# Designing a minibinder for a Bombilactobacillus DUF1831 protein

The target is a DUF1831 domain-containing protein from Bombilactobacillus.

Target sequence: MSIFACIDGDSHQYQVHPQLKVYALQDVGFTKSKQGNFTWEYPLSGASPYVATYNLKVKIKSDLKSLSLSVTDQSGLHKVNLFKLADNQELLSQYQYVMDDLVQRAILQRVES

Starting binder: DDEEEEERERRRRIRLRREIQRMIFQAIRYLQIAFRRRGGRLEEQIEEAERTYRQAQRMFIQGKDLEEIRRILRRALRLLIALLQ

Predicted complex (target, then binder):
């Protein structure tokens, strides 16, 4: 976890929005751990959801500054690079819509490079 | 009482969003089960359930009305349950 996060292959980096409010995390459906850390998972299903789906995982520490972004296979055990998958247009569209929503809700902010 | 009304509506939206997320996971699982039971063949009924699920998923990402999203997901799940009978 760090201040900036980027999944493999993405050109965009993200950080926790400087003005993040905890109620915004609750509204989206983040789960709070006993340690106070927030986790949100969203399934990404491309052109063939029947064979494989992927999990986008967003983790924000209790300090509301440390961020982790990852995409794994359905088991959660192996990282996946969405940008290198065959026929990934629908997967990438879903990923981008989700990230745009988190930015619009002032949960995340894109880091300009 | 206006503050209480706002808080009740907020709690209702949080519960509804969580229900919708659970339904999305369930629809994916049912699609995978139905697909495997049919030997990996894409049948018209499976494709209809997928289209219904994707409609709801896109509306959810776009921030559309949560009650409408739930109705669409219920329809997708009913289609899938019928396929699994």
């Amino acid at each position: 976890m760090s201040i900036f996060a980027c999944i493999d292959g993405d050109s965009h980096q993200y950080q926790v929005h400087p003005q993040l409010k905890v109620y915004a995390l609750q509204d989206v459906g983040f789960t709070k751990s006993k340690q106070g850390n927030f986790t949100w998972e969203y399934p990404l299903s491309g052109a063939s959801p029947y064979v494989a789906t992927y999990n986008l995982k967003v983790k924000i520490k209790s300090d509301l500054k440390s961020l982790s972004l990852s995409v794994t296979d359905q088991s959660g055990l192996h990282k996946v690079n969405l940008f290198k998958l065959a026929d990934n247009q629908e997967l990438l569209s879903q990923y981008q819509y989700v990230m745009d929503d988190l930015v619009q809700r002032a949960i995340l902010q894109r880091v300009e490079s | 009482d206006d503050e209480e009304e706002e808080e009740r509506e907020r709690r209702r939206r949080i519960r509804l969003r969580r229900e919708i997320q659970r339904m999305i996971f369930q629809a994916i699982r049912y699609l995978q089960i139905a697909f495997r039971r049919r030997g990996g063949r894409l049948e018209e009924q499976i494709e209809e359930a997928e289209r219904t699920y994707r409609q709801a998923q896109r509306m959810f990402i776009q921030g559309k009305d949560l009650e409408e999203i739930r109705r669409i997901l219920r329809r997708a799940l009913r289609l899938l349950i019928a396929l699994l009978q």

Every structure and binding outcome described here is computed rather than measured.

## The target's Asp27 region and Pro49–Tyr50 loop

It seems that R17K+F35M+R54L, placed in the starting design, is unfavorable to predicted binding. The binder's Arg17 originally hydrogen-bonds to the backbone of target Asp27, Phe35 rests against target Tyr50, and Arg54 hydrogen-bonds to the backbone of target Gly46. The variant cannot be placed reliably on the target, and no single substitution can be blamed.

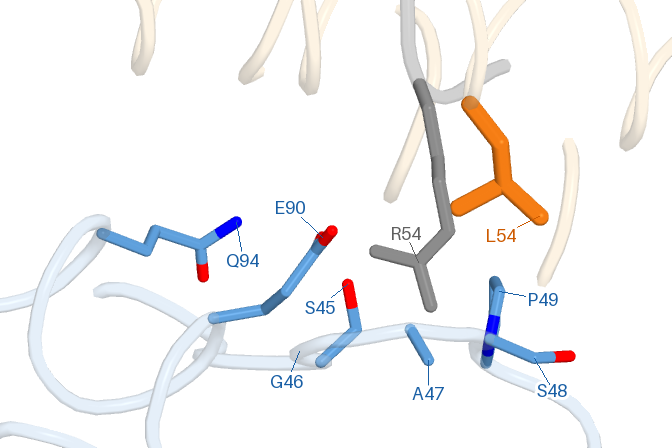
R54L near target Gly46, Pro49 and Glu90, with the old side chain gray, the new one orange and target residues blue. In every panel, a dashed line is a polar contact in that particular model; some don't hold up in repeat predictions, and the text doesn't count them.

Against the incumbent, still the starting design, Q32M is predicted to make a poorer binder. The binder's Gln32 lies against target Tyr50 and hydrogen-bonds to Gln74 and the Pro49 backbone. Methionine is similar in size but lacks the amide, which may explain why the modelled placement becomes uncertain.

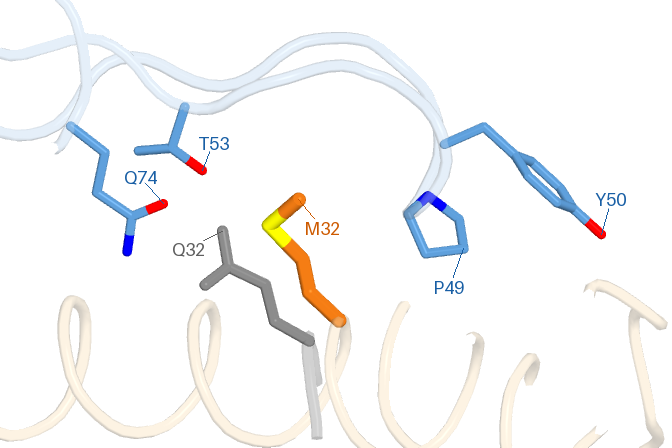
Q32M beside target Pro49, Tyr50, Thr53 and Gln74.

If I28V+I46E+E47Q were made, binding would be expected to suffer. Binder Ile28 meets target Pro43 and Thr53, while Ile46 meets target Tyr50, which Glu47 only grazes. Shortening one hydrophobic side chain and charging another could both be costly, but without a dependable model of the complex their effects cannot be separated.

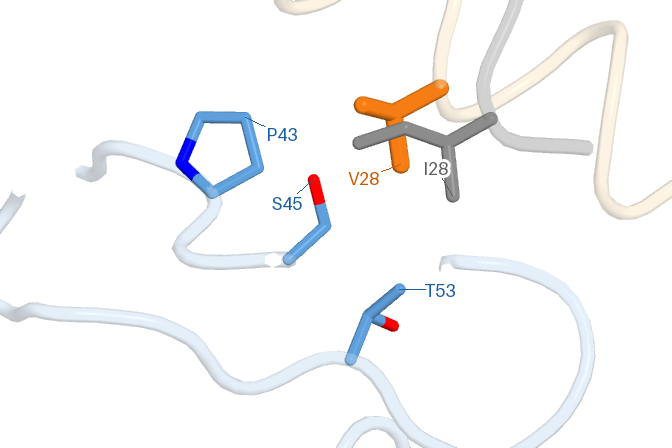
I28V among target Pro43, Ser45 and Thr53.

The R17N+Q21F+F25M change hurts predicted binding. It replaces the binder side chains that hydrogen-bond to the backbone of target Asp27 and Val28, along with a ring that covers target Pro43. Asparagine has less reach than arginine, and phenylalanine has no polar group, though the variant's placement is too uncertain to confirm either explanation.

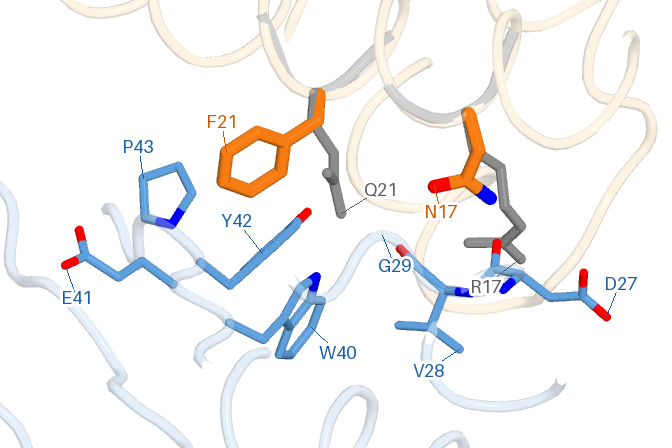
R17N and Q21F, laid onto the earlier design's pose, near target Asp27, Val28 and Trp40.

For R10L+F35I, the prediction is a loss of affinity. Leucine cannot keep binder Arg10's salt bridge with target Asp27, and isoleucine removes the aromatic ring facing target Tyr50. Either could matter, and again no reliable binding arrangement emerges.

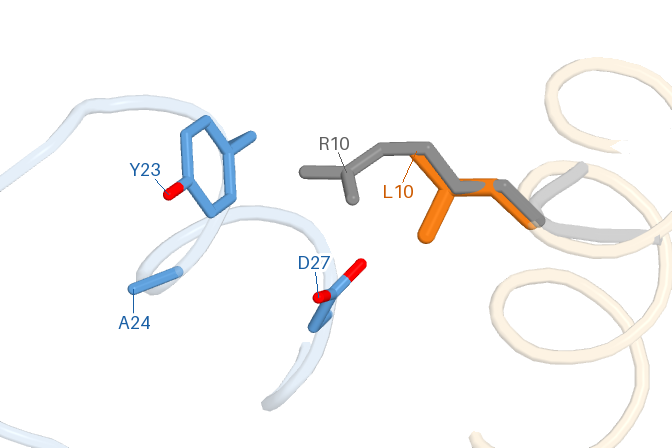
R10L, laid onto the earlier design's pose, near target Tyr23, Ala24 and Asp27.

It seems that F25R+F35W+E50W favors predicted binding, and this variant becomes the incumbent. Binder Arg25 hydrogen-bonds to the backbone of target Glu41, where phenylalanine offered only nonpolar contact with Pro43. Trp35 keeps the contact with target Tyr50. Trp50 gives up glutamate's hydrogen bond to that tyrosine and spreads along the target loop from Ser45 to Pro49, whose small residues plausibly leave room for a broad ring.

Elsewhere, binder Gln21 gains a hydrogen bond to target Trp40, while Leu31 and Gln32 lose contact with target Tyr50 and Gln32 loses its bond to Pro49. The credit belongs to the three substitutions together.

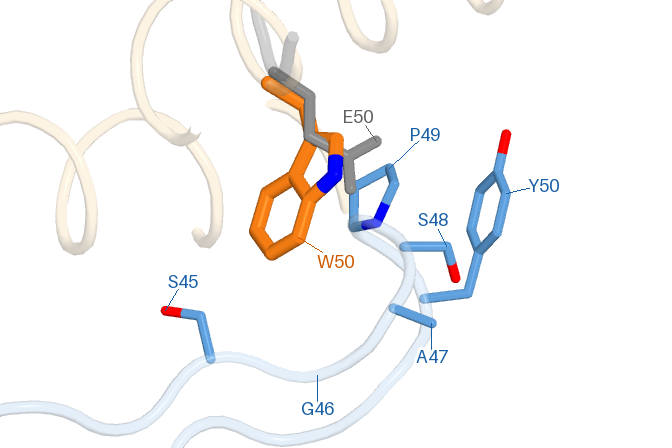
E50W along the target loop from Ser45 to Tyr50.

Against the new incumbent, R54L is predicted to make a much better binder, and it is carried forward. Binder Arg54, by now in a salt bridge with target Glu90, gives way to a leucine that sits against target Ala47. Binder Arg58 takes over the salt bridge, and Trp50 gains a hydrogen bond to the Ala47 backbone. The likely benefit is a nonpolar fit against the loop with the charge pairing preserved. R54L was also in the first variant, so a losing combination need not condemn each of its members.

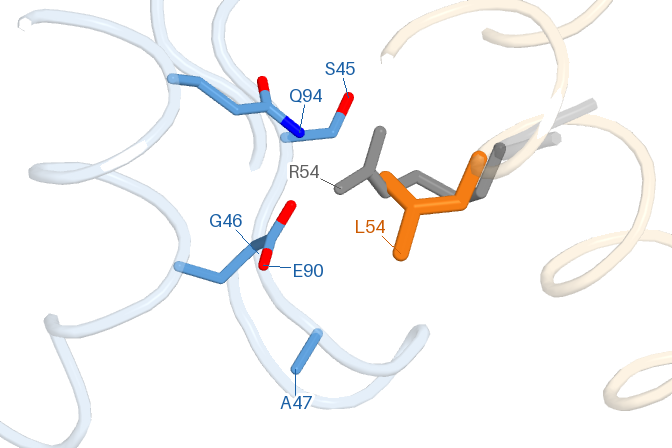
R54L near target Gly46, Ala47 and Glu90.

## Target Tyr42 and the helix bearing Tyr97

If Q57T were made, predicted binding would be essentially untouched, so the incumbent stays. Binder Gln57 hydrogen-bonds with target Tyr42, Pro43 and Gln94, whereas the shorter threonine only brushes Tyr42 and Gln94. Binder Leu54 gains contact with target Glu90. Hydrogen bonds can be worth little overall, perhaps because water satisfies the same groups when the proteins are apart.

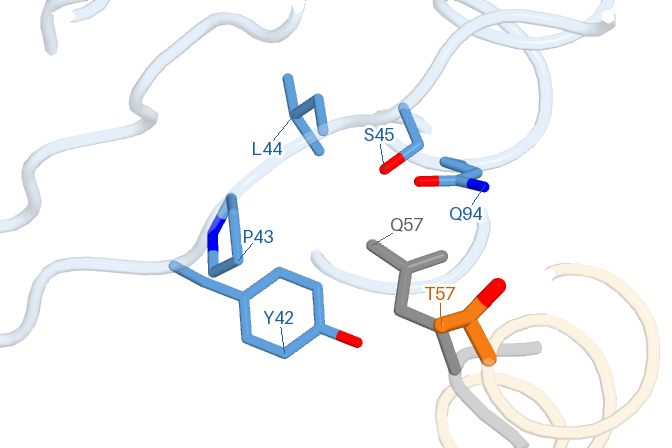
Q57T near target Tyr42, Pro43 and Gln94.

The F60E change severely hurts predicted binding. Binder Phe60 lies against target Tyr42, and glutamate still touches that residue and even hydrogen-bonds to it. However, binder Ile24 loses its contact with Tyr42, and Gln21 its bond to target Trp40. The new bond is probably poor compensation for replacing an aromatic surface with a charge that is costly to shield from water.

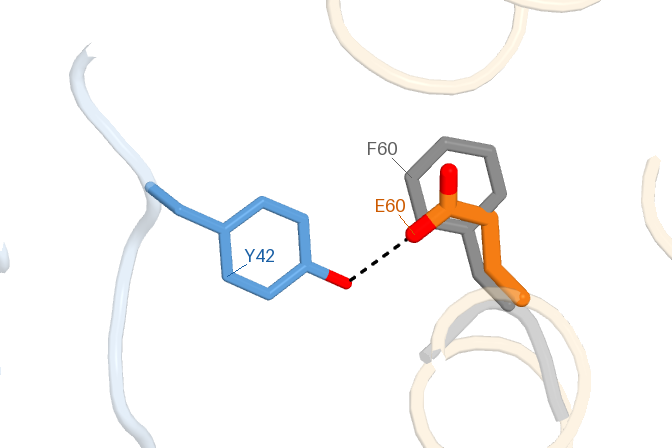
F60E beside target Tyr42.

For I61L, the prediction is a gain of affinity, making this the incumbent. Binder Ile61 touches target Tyr42, Gln94, Tyr97 and Val98, and leucine keeps all but Val98 in this comparison. Binder Gln21 replaces Ile24 against Tyr42, and Gln57 gains a hydrogen bond to it. Leucine's branching may fit better or suit the helix, but the contacts alone do not settle this.

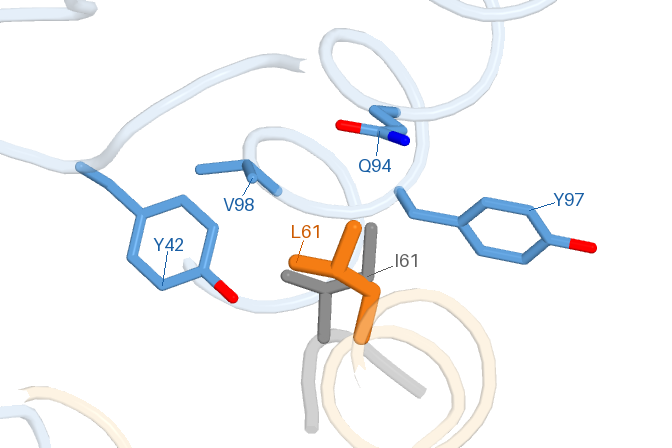
I61L among target Tyr42, Gln94, Tyr97 and Val98.

It seems that L61N is unfavorable to predicted binding, so leucine remains. Asparagine hydrogen-bonds to target Tyr42 but loses Gln94 and Tyr97, and the binder's Gln21 and Gln57 also lose contacts with Tyr42. Taken together, the results at position 61 suggest a need for a hydrophobic side chain that spans Tyr42 and the target helix.

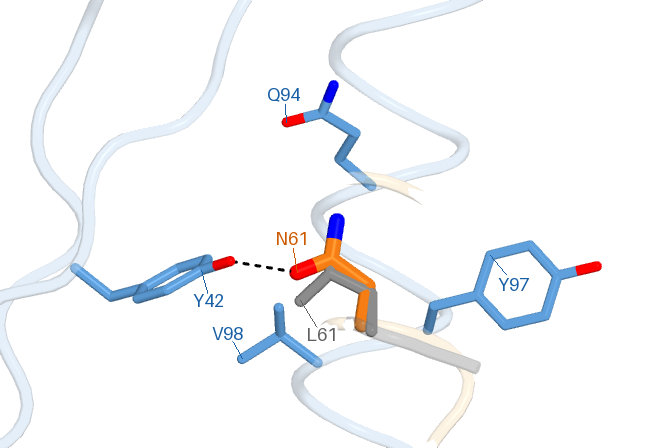
L61N among target Tyr42, Gln94, Tyr97 and Val98.

## The loop edge and the surrounding surface

Against the incumbent, L31G+E47L is predicted to make a better binder, and both substitutions are kept. Binder Leu31 has no persistent target contact by this stage, and glycine only skims target Pro49. Leu47 rests against target Ser48, replacing glutamate's contact with Pro49 and hydrogen bond to Tyr50. Binder Ile28 now reaches target Ser45, and Arg58 reaches Ser93 and Tyr97, although Gln21, Trp50 and Leu54 each lose some contact. The binder may be settling differently against the loop, but neither substitution is tested alone.

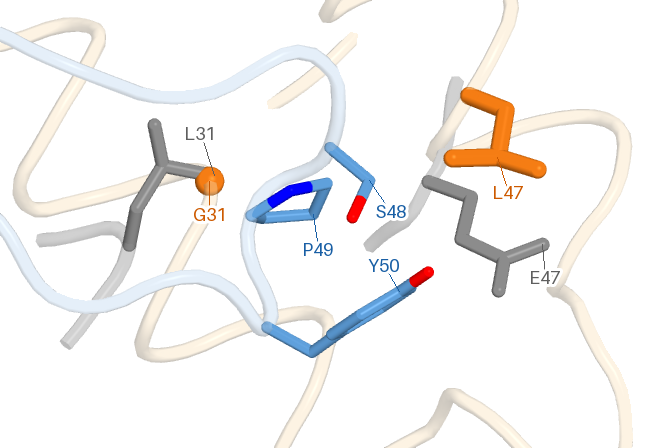
E47L and L31G near target Ser48, Pro49 and Tyr50.

If E44A+Q57T+Q62R were made, binding would be expected to stay about the same. Binder position 44 has no lasting target contact in either form, and Thr57 again gives up close contact with target Tyr42 and Gln94. Arg62 adds a hydrogen bond to target Tyr97, which Gln62 already touches, while binder Arg58 loses Ser93 and Tyr97. Gains and losses may cancel, and the incumbent stands.

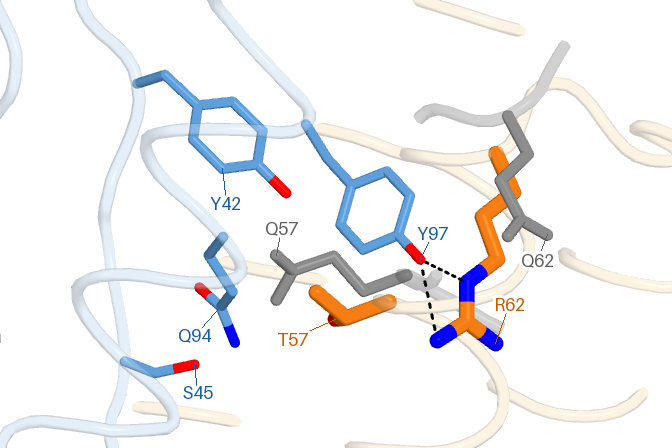
Q57T and Q62R near target Tyr42, Gln94 and Tyr97.

The R12E+Q21M+R75E change is neutral for predicted binding and is not adopted. Both charge reversals, the latter in the binder's second helix, fall at positions without regular target contact. Met21 trades glutamine's hydrogen bonds to target Trp40 and the Val28 backbone for contact with Tyr42, apparently a tolerable exchange.

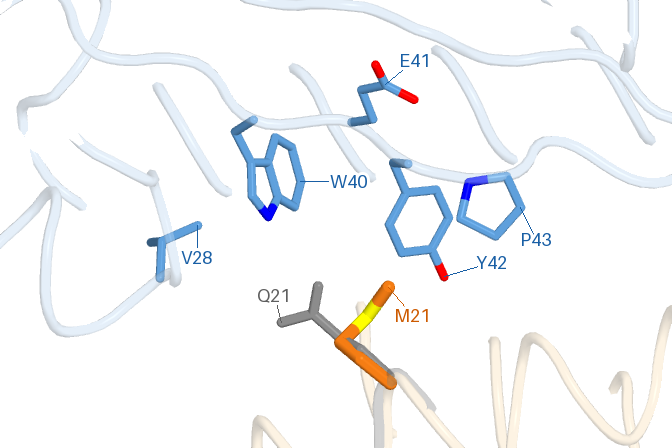
Q21M near target Val28, Trp40 and Tyr42.

For R29A, the prediction is no appreciable change in affinity. Neither side chain at this binder position consistently touches the target, which probably explains the indifference. Arg29 stays.

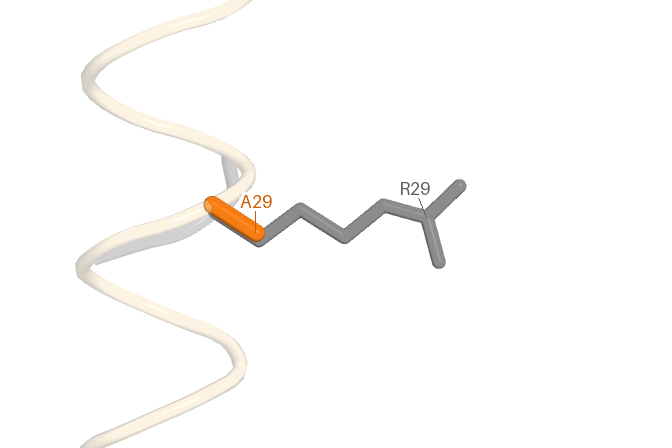
R29A, with no target residue close enough to be drawn.

It seems that Q57T+Q62R is inconsequential for predicted binding, so it too is set aside. As before, binder Thr57 only grazes target Tyr42 and Gln94, and Arg62 bonds to target Tyr97 as Arg58 withdraws. Binder Gln32 also loses a hydrogen bond to target Thr53. The similar outcome suggests that E44A was not masking a benefit earlier.

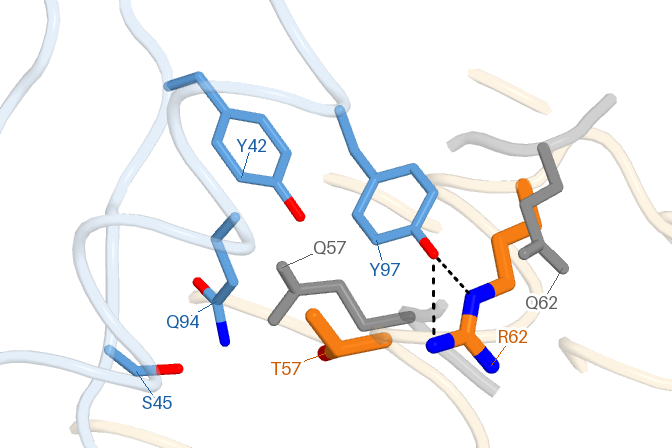
Q57T and Q62R beside target Tyr42, Gln94 and Tyr97.

Against the incumbent, E4T+I46V is predicted to leave binding much as it is. Binder position 4 makes no sustained target contact, and isoleucine and valine at 46 both make only glancing contact with target Pro49. Binder Leu47 gains contact with that proline, without evident benefit, and the variant is not kept.

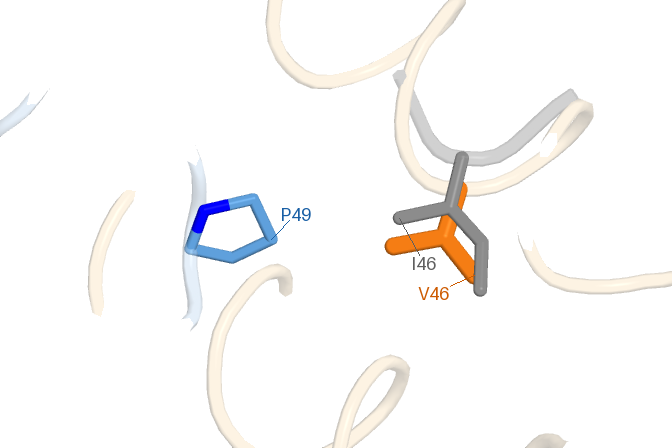
I46V beside target Pro49.

## What the target wants

The best design carries F25R+L31G+F35W+E47L+E50W+R54L+I61L. It is predicted to bind far better than the starting design, with a confidently modelled interface.

Final binder: DDEEEEERERRRRIRLRREIQRMIRQAIRYGQIAWRRRGGRLEEQILEAWRTYLQAQRMFLQGKDLEEIRRILRRALRLLIALLQ

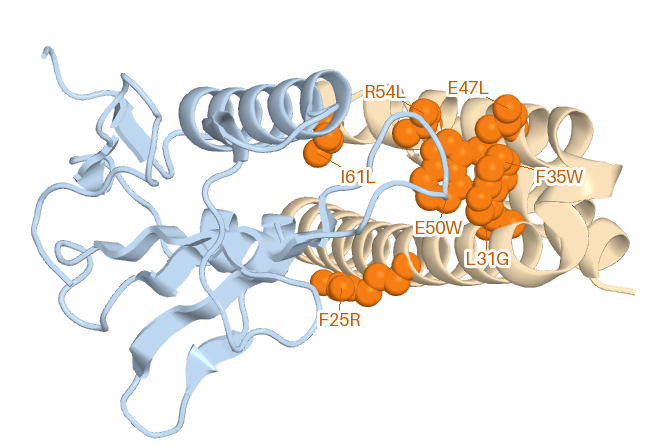
The whole final complex, with the target pale blue, the binder pale orange and side chains that differ from the start as orange spheres.

The predictions favor nonpolar coverage of two target regions. Along the Ser45–Tyr50 loop, the clearest preference is for leucine over arginine at binder position 54 once Trp50 is present. Trp35, Leu47 and Trp50 also cover this loop and Gly31 lies nearby, though these are supported only in combinations. Around target Tyr42 and Tyr97, the predictions favor phenylalanine at binder position 60 and leucine at 61.

Polar contacts complete the modelled interface. Binder Arg10 and Arg17 engage target Asp27, Arg25 reaches the Glu41 backbone, and Arg58 pairs with Glu90, although none is tested alone. Gln32, finally bonded to target Thr53, is worth retaining, since methionine there weakens the starting design's predicted binding. Positions 21, 57 and 62 tolerate the alternatives tried in the later designs, as do positions away from the target.

Above all, the predictions argue against trading hydrophobic contact at binder positions 60 and 61 for a charged or small polar side chain, even one that forms a new hydrogen bond to target Tyr42.